The target is an N-acetyltransferase from Gemmata.

Target sequence: MSAAPSLPRPFNPPPRLRDTRLPPPGEVPAVLTRGEPETHAYFSEIERLWSSDRAQLETDLRAHGESLESTHWQRLNQVKYPPHWHTCVLVECYGTLQGMMAVENLLRPARLTPAAWVLYVDYIELAPWNYCVPQNRALPLVRDARFKGVGVTLLGEAVRMSVGTTAGGRVGLHALPQADEFYARCGMTRVGPDPLYHDLVYWEYADGAAAACLTALGLSA

Starting minibinder sequence: GMTVEEVKELMKLMMKLAKKFQKFVERLYKSGEISEELAPKLMEELHSVMKEFYKEMEELLEELEEE

This is the structural model for those sequences.
Amino acid sequence: MSAAPSLPRPFNPPPRLRDTRLPPPGEVPAVLTRGEPETHAYFSEIERLWSSDRAQLETDLRAHGESLESTHWQRLNQVKYPPHWHTCVLVECYGTLQGMMAVENLLRPARLTPAAWVLYVDYIELAPWNYCVPQNRALPLVRDARFKGVGVTLLGEAVRMSVGTTAGGRVGLHALPQADEFYARCGMTRVGPDPLYHDLVYWEYADGAAAACLTALGLSA
Amino acid sequence: GMTVEEVKELMKLMMKLAKKFQKFVERLYKSGEISEELAPKLMEELHSVMKEFYKEMEELLEELEEE
Repeated sequence: MSAAPSLPRPFNPPPRLRDTRLPPPGEVPAVLTRGEPETHAYFSEIERLWSSDRAQLETDLRAHGESLESTHWQRLNQVKYPPHWHTCVLVECYGTLQGMMAVENLLRPARLTPAAWVLYVDYIELAPWNYCVPQNRALPLVRDARFKGVGVTLLGEAVRMSVGTTAGGRVGLHALPQADEFYARCGMTRVGPDPLYHDLVYWEYADGAAAACLTALGLSA
Repeated sequence: GMTVEEVKELMKLMMKLAKKFQKFVERLYKSGEISEELAPKLMEELHSVMKEFYKEMEELLEELEEE
């Protein structure tokens, strides 16, 4: 039986988030914590703590013709993951959880590079206060995200974890429609809708693009 | 029968085995012994089999914990 999935190298420098209540640059250090769901009732507690803020966020987004599809996230959080299926990563700042992701411990075949593998991100969620309202960047902002950089920090950590495997820095995921622009900005390649995932769009880092992404985001590779 | 601890150890072992199978598929794919179409299908089957195994093990754990 293998130990817990290989721990990522410590960031150098540590990842930082942007606190939008501070004048620019407004950077605060983030703390990353890793674990497997079996060893913690933590994710059920997180779901409980976020539920009210999620409901409010959904209401606010629907007032602008948007939806967070929070039902999918609630179901993923409530599904019992078998031991060792995922490594989960939490991002905290000011002692408070700001986002999380679940990464599969088995690699998947890459779609962009023959004979290669990707580390697959099964789930990413930000704390409800870290979403802008509306999400459509072409519209005037009604409420800014409280902390920015959470999604980028999580995606960067997935890349660092992938570097520690035969996936070599490659990462793949299926995106909810409202997240497409985010993954494009992070330098991922849009592969296209996947019928096996209810036509969610599959995104993947091509060779070399992940390293460039980390450098552009100020993270050590 | 098995104890809760023994079931959990079996689940850890099965994930270790699944990772070894993935490395086997990787070797065959890189050597050209299996096609670009077959390798993903083998990994999809591995994921499906492992999910079903874990579902069965979770049911067993629930039975054992009910006493």

All structures and binding effects described here come from computation rather than experiment.

## Variant 1: K16I/H47M

K16I/H47M ranks lower than the starting design. Binder K16, in helix 1, has no stable target contact, whereas H47, in helix 2, rests against target L106. The variant cannot be placed reliably on the target, so replacing H47 is only the likelier cause.

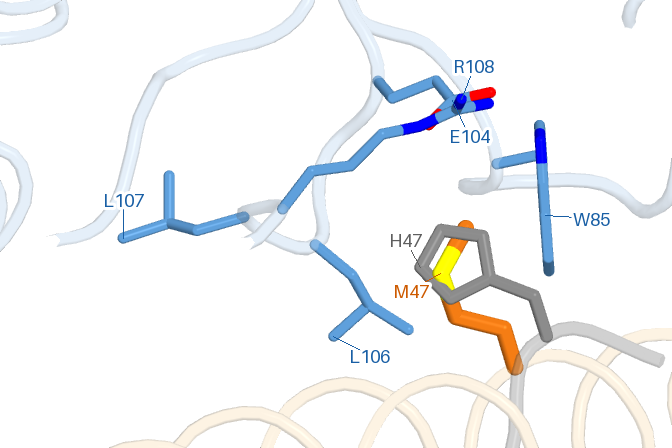
H47M near target W85, E104, L106 and R108, with the old side chain gray, the new one orange and target residues blue. Each close-up shows one of several predicted models, with close polar atoms joined by dashes; only those that persist from model to model count as bonds in the text.

## Variant 2: Q22R/M50L

With Q22R/M50L, predicted affinity is much higher. In helix 1, Q22 touches target L107 and hydrogen-bonds to its backbone. The longer R22 gives up that bond but lies across target L106, L107 and W117 and hydrogen-bonds to T166, suiting arginine's nonpolar stem and polar tip. In helix 2, L50 retains methionine's contact with target W85.

Elsewhere, binder M43 reaches target L106, and binder H47 gains hydrogen bonds to target E104 and R108. Neither substitution can be credited alone, and both are carried forward.

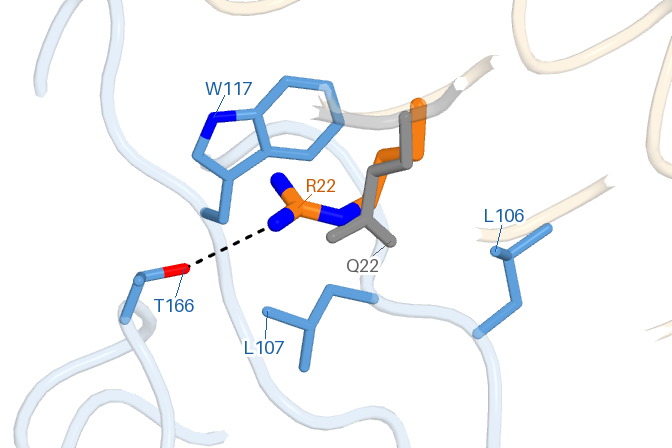
Q22R beside target L106, L107, W117 and T166.

## Variant 3: E44L/E58V

Computed binding goes down sharply when E44L/E58V is added to the best design so far. These helix 2 glutamates only graze target L196 and P82, respectively. L44 finds no stable partner, while V58 meets target K80 and P82. The cost may arise elsewhere: binder H47 loses both hydrogen bonds, and binder K51 approaches the similarly charged target R108.

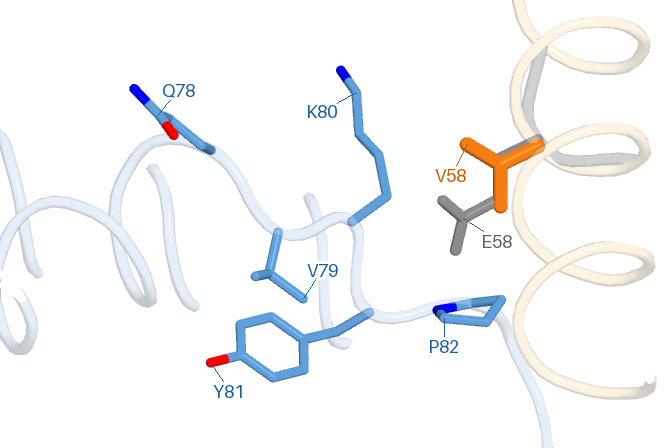
E58V with target Q78 through P82.

## Variant 4: R22I/E65I

R22I/E65I is expected to hurt binding considerably. Binder E65, late in helix 2, has no lasting target contact, but R22 spans target L106, L107 and W117. Isoleucine lacks arginine's reach and its ability to hydrogen-bond to target T166, a plausible explanation, although the variant yields no dependable complex.

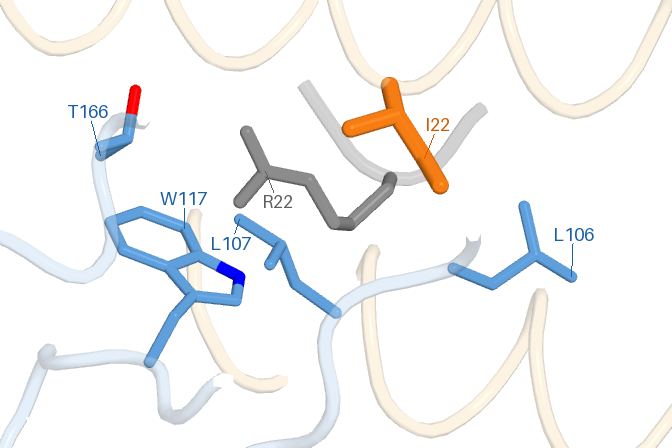
R22I beside target L106, L107, W117 and T166.

## Variant 5: E26R/P40S

The E26R/P40S variant ranks far lower. In the best design so far, E26 in helix 1 lies against target W117, and P40 in helix 2 against target P109. Reversing the charge or removing the proline ring could disturb these contacts, but the new binding arrangement is uncertain.

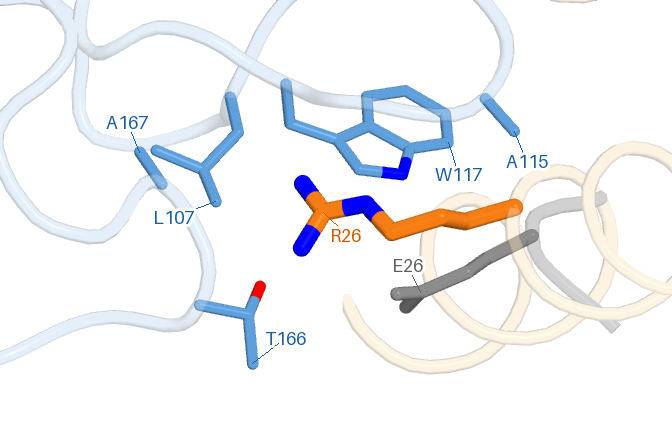
E26R, overlaid on the earlier design's pose, near target L107, A115 and W117.

## Variant 6: K8T/K12T

Predicted affinity is much lower for K8T/K12T. Both helix 1 lysines meet target H84, K8 only lightly. Threonine is shorter and less favorable in a helix, and either property might matter; no reliable placement emerges to distinguish them.

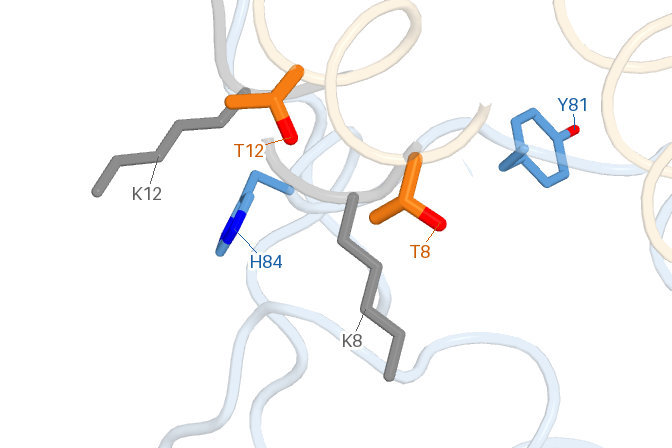
K8T/K12T with target Y81 and H84.

## Variant 7: H47R/E58S

H47R/E58S sends computed binding down steeply. Binder H47 contacts target W85 and R108 and hydrogen-bonds to E104 and R108. R47 forms a salt bridge with target E104 but brings positive charge close to R108. Histidine, which can both donate and accept hydrogen bonds while uncharged, may better suit this oppositely charged pair. S58 also loses a glancing contact with target P82.

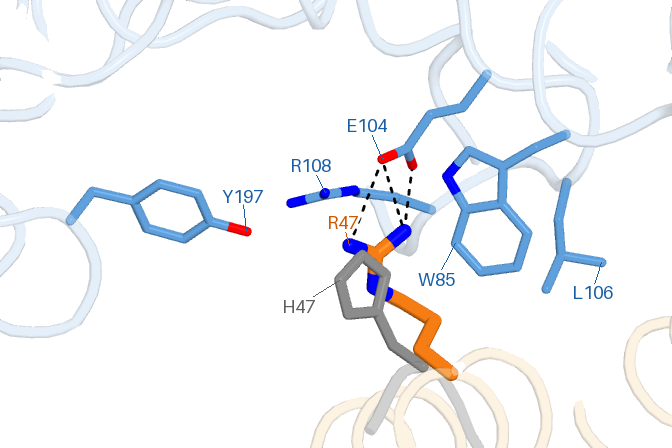
H47R among target W85, E104, L106 and R108.

## Variant 8: K23H/E65I

K23H/E65I ranks far below the best design so far. Neither position 23 in helix 1 nor position 65 in helix 2 consistently touches the target, before or after substitution. The contacts do not explain this result.

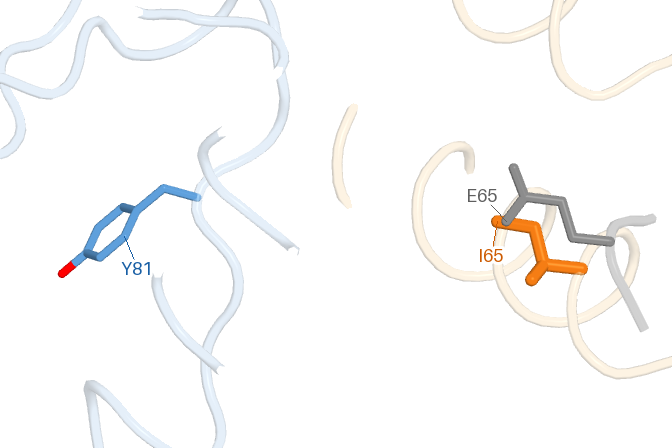
E65I with target Y81.

## Variant 9: K12I/E65K

For K12I/E65K, predicted affinity is far lower. Of the replaced residues, only K12 engages the target, at H84. Isoleucine, like threonine, branches near the backbone and may reproduce that contact poorly, though the modelled complex is too uncertain to tell.

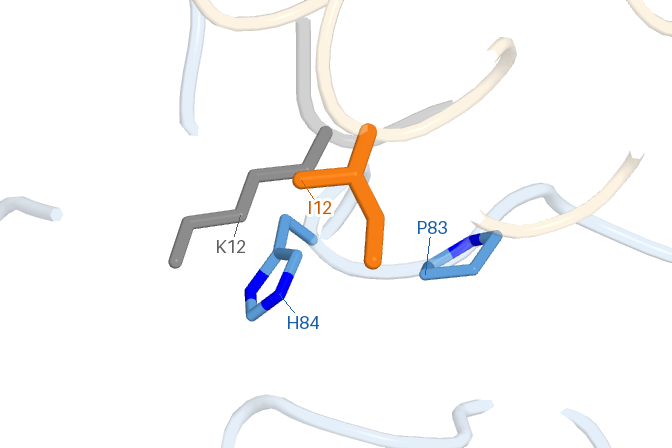
K12I beside target P83 and H84.

## Variant 10: R22G/P40R

Combining R22G/P40R is expected to hurt greatly. Glycine removes the side chain that covers target L106, L107 and W117, while a large, charged arginine replaces the proline that meets target P109. Either could be responsible, and the variant has no trustworthy bound model.

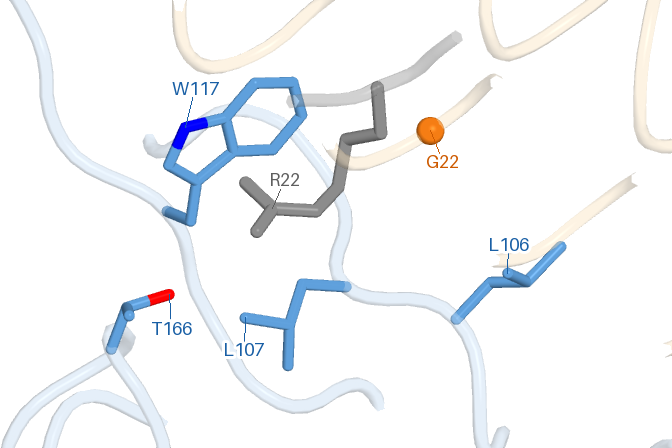
R22G near target L106, L107, W117 and T166.

## Variant 11: R22G/E26D

Computed binding drops sharply with R22G/E26D. G22 keeps none of arginine's contacts, although D26 still touches target W117 and adds a hydrogen bond to it. Binder Y29 loses its hydrogen bond to the target A115 backbone, and binder H47 exchanges target W85 and E104 for L106 and L107. The decline in every variant replacing R22 suggests that its long side chain supports this patch.

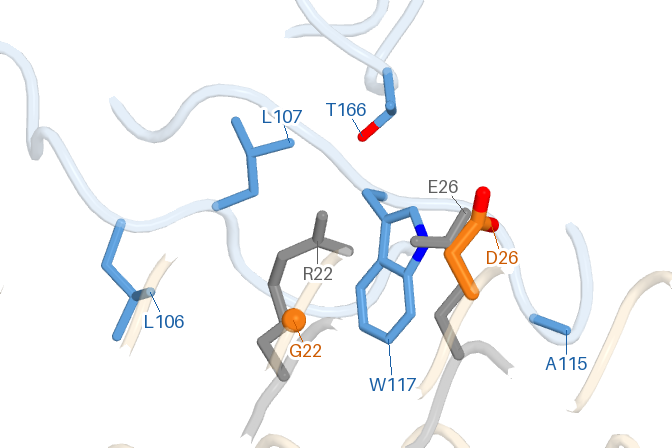
R22G/E26D with target L106, L107, A115 and W117.

## Variant 12: E44A/H47F

E44A/H47F ranks much lower. Binder E44 merely brushes target L196, so H47F is the more probable cause: phenylalanine keeps a ring but cannot make histidine's hydrogen bonds to target E104 and R108. How the variant sits on the target is unresolved.

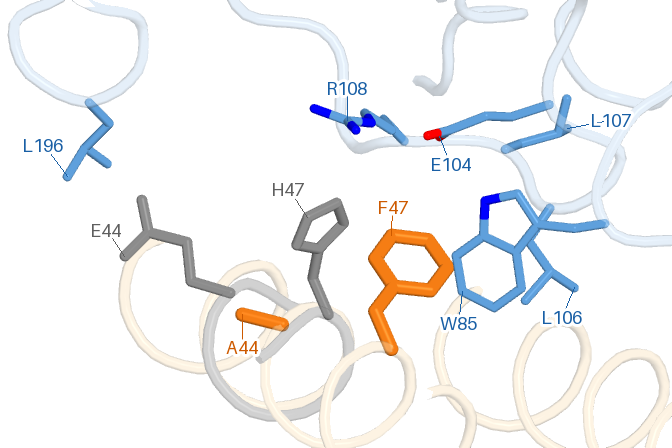
E44A/H47F near target W85, E104, R108 and L196.

## Variant 13: K8H/Y54F

K8H/Y54F ranks higher than the best design so far. In helix 1, H8 hydrogen-bonds to target H84, which lysine only skims. In helix 2, F54 keeps tyrosine's contact with target W85 and adds P82, perhaps because a ring without a hydroxyl suits this nonpolar surface. Binder M11 and M15 also gain contacts with target H84 and N105, respectively. The two effects cannot be separated, and both substitutions are carried forward with Q22R/M50L.

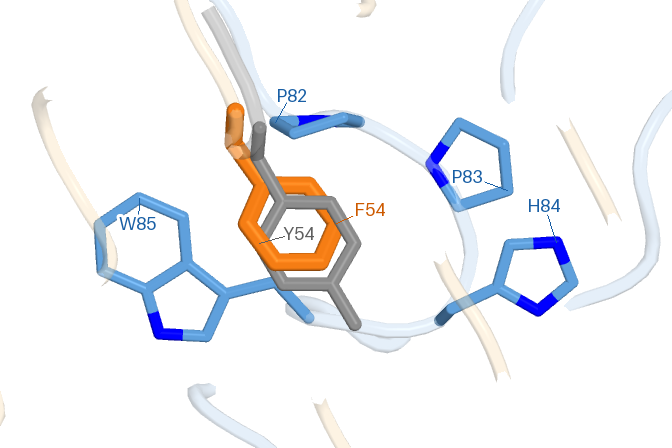
Y54F beside target P82, P83, H84 and W85.

## Variant 14: F24R/E58S

F24R/E58S leaves predicted affinity essentially unchanged. Position 24, in helix 1, has no regular target partner in either form. S58 retains contact with target P82 and hydrogen-bonds to the Q78 backbone. This gain may be offset as binder M15 leaves target H84 and binder M43 and L46 leave target L106. The pair is not retained.

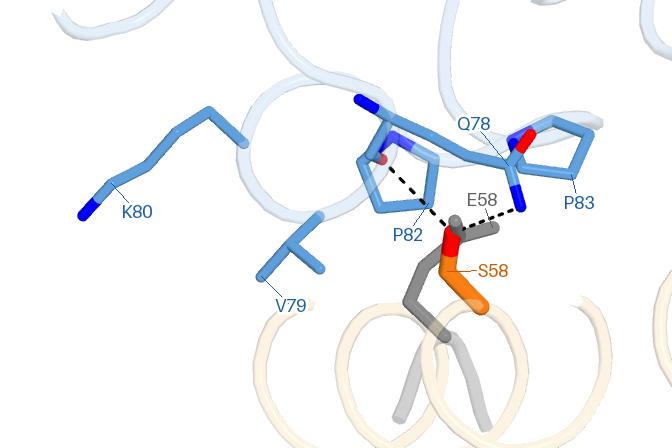
E58S with target Q78, V79, K80 and P82.

## Variant 15: M11S/M15H

With M11S/M15H, computed binding goes down steeply. Both helix 1 methionines lie against target H84, and M15 also meets target W85 and N105. More polar replacements probably sacrifice this flexible, nonpolar packing, although no convincing complex is obtained.

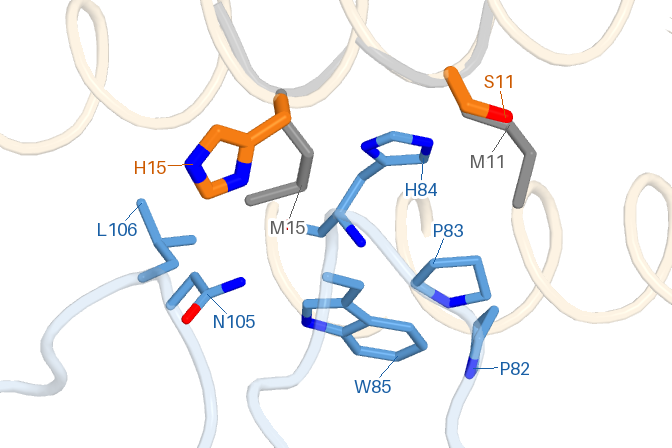
M11S/M15H, overlaid on the earlier design's pose, near target H84, W85 and N105.

## Variant 16: E26W/E62W

E26W/E62W is expected to hurt binding severely. W26 spreads over target A115, A116 and W117 but loses glutamate's hydrogen bond to W117. In helix 2, W62 trades a salt bridge with target K80 for contact with target H40. Binder Y29 also loses its bond to the target A115 backbone. The added bulk apparently fails to compensate for these polar interactions.

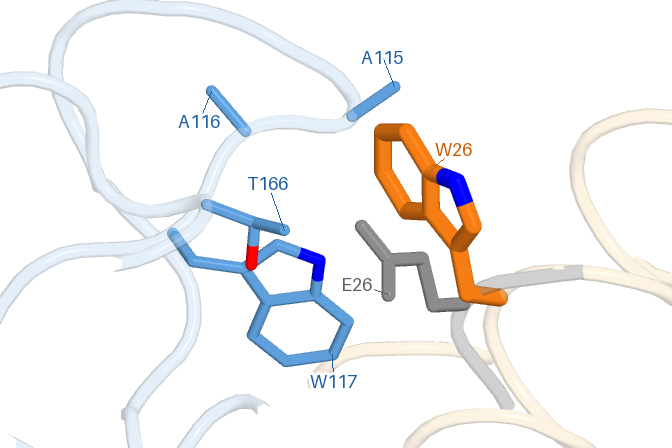
E26W beside target A115, A116 and W117.

## The resulting design

The best design overall carries K8H/Q22R/M50L/Y54F. It ranks far higher than the start, and its interface is predicted with confidence.

Final sequence: GMTVEEVHELMKLMMKLAKKFRKFVERLYKSGEISEELAPKLMEELHSVLKEFFKEMEELLEELEEE

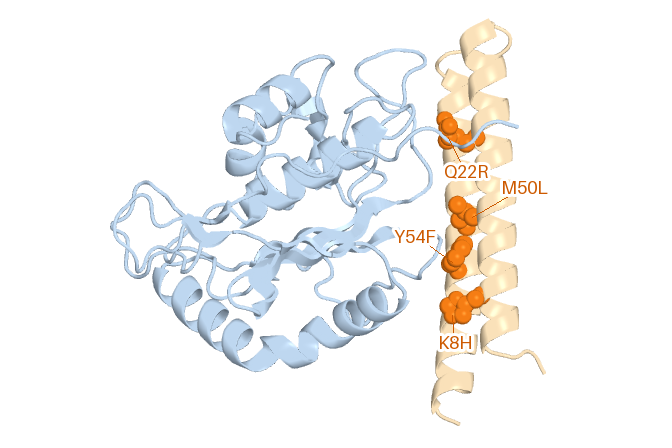
The final complex, with the target pale blue, the binder pale orange and side chains that differ from the start as orange spheres.

Because substitutions come in pairs, the preferences of single positions remain inferences. On helix 1, the predictions favor H8, M11, K12 and M15 around target H84, combining a hydrogen bond with long, flexible side chains. They also favor the long, polar-tipped R22 across target L106, L107 and W117, with E26 and Y29 hydrogen-bonding to target W117 and the A115 backbone.

On helix 2, they favor nonpolar side chains: P40 and M43 at target P109, M43 and L46 at target L106, and L50 and F54 at target W85. Binder H47 bridges target E104 and R108 through hydrogen bonds, and the acidic E62 pairs with target K80.

The predictions argue against shortening binder residues 12 or 22, making 11 and 15 polar, placing positive charge beside target R108, or exchanging interface hydrogen bonds and salt bridges for hydrophobic bulk.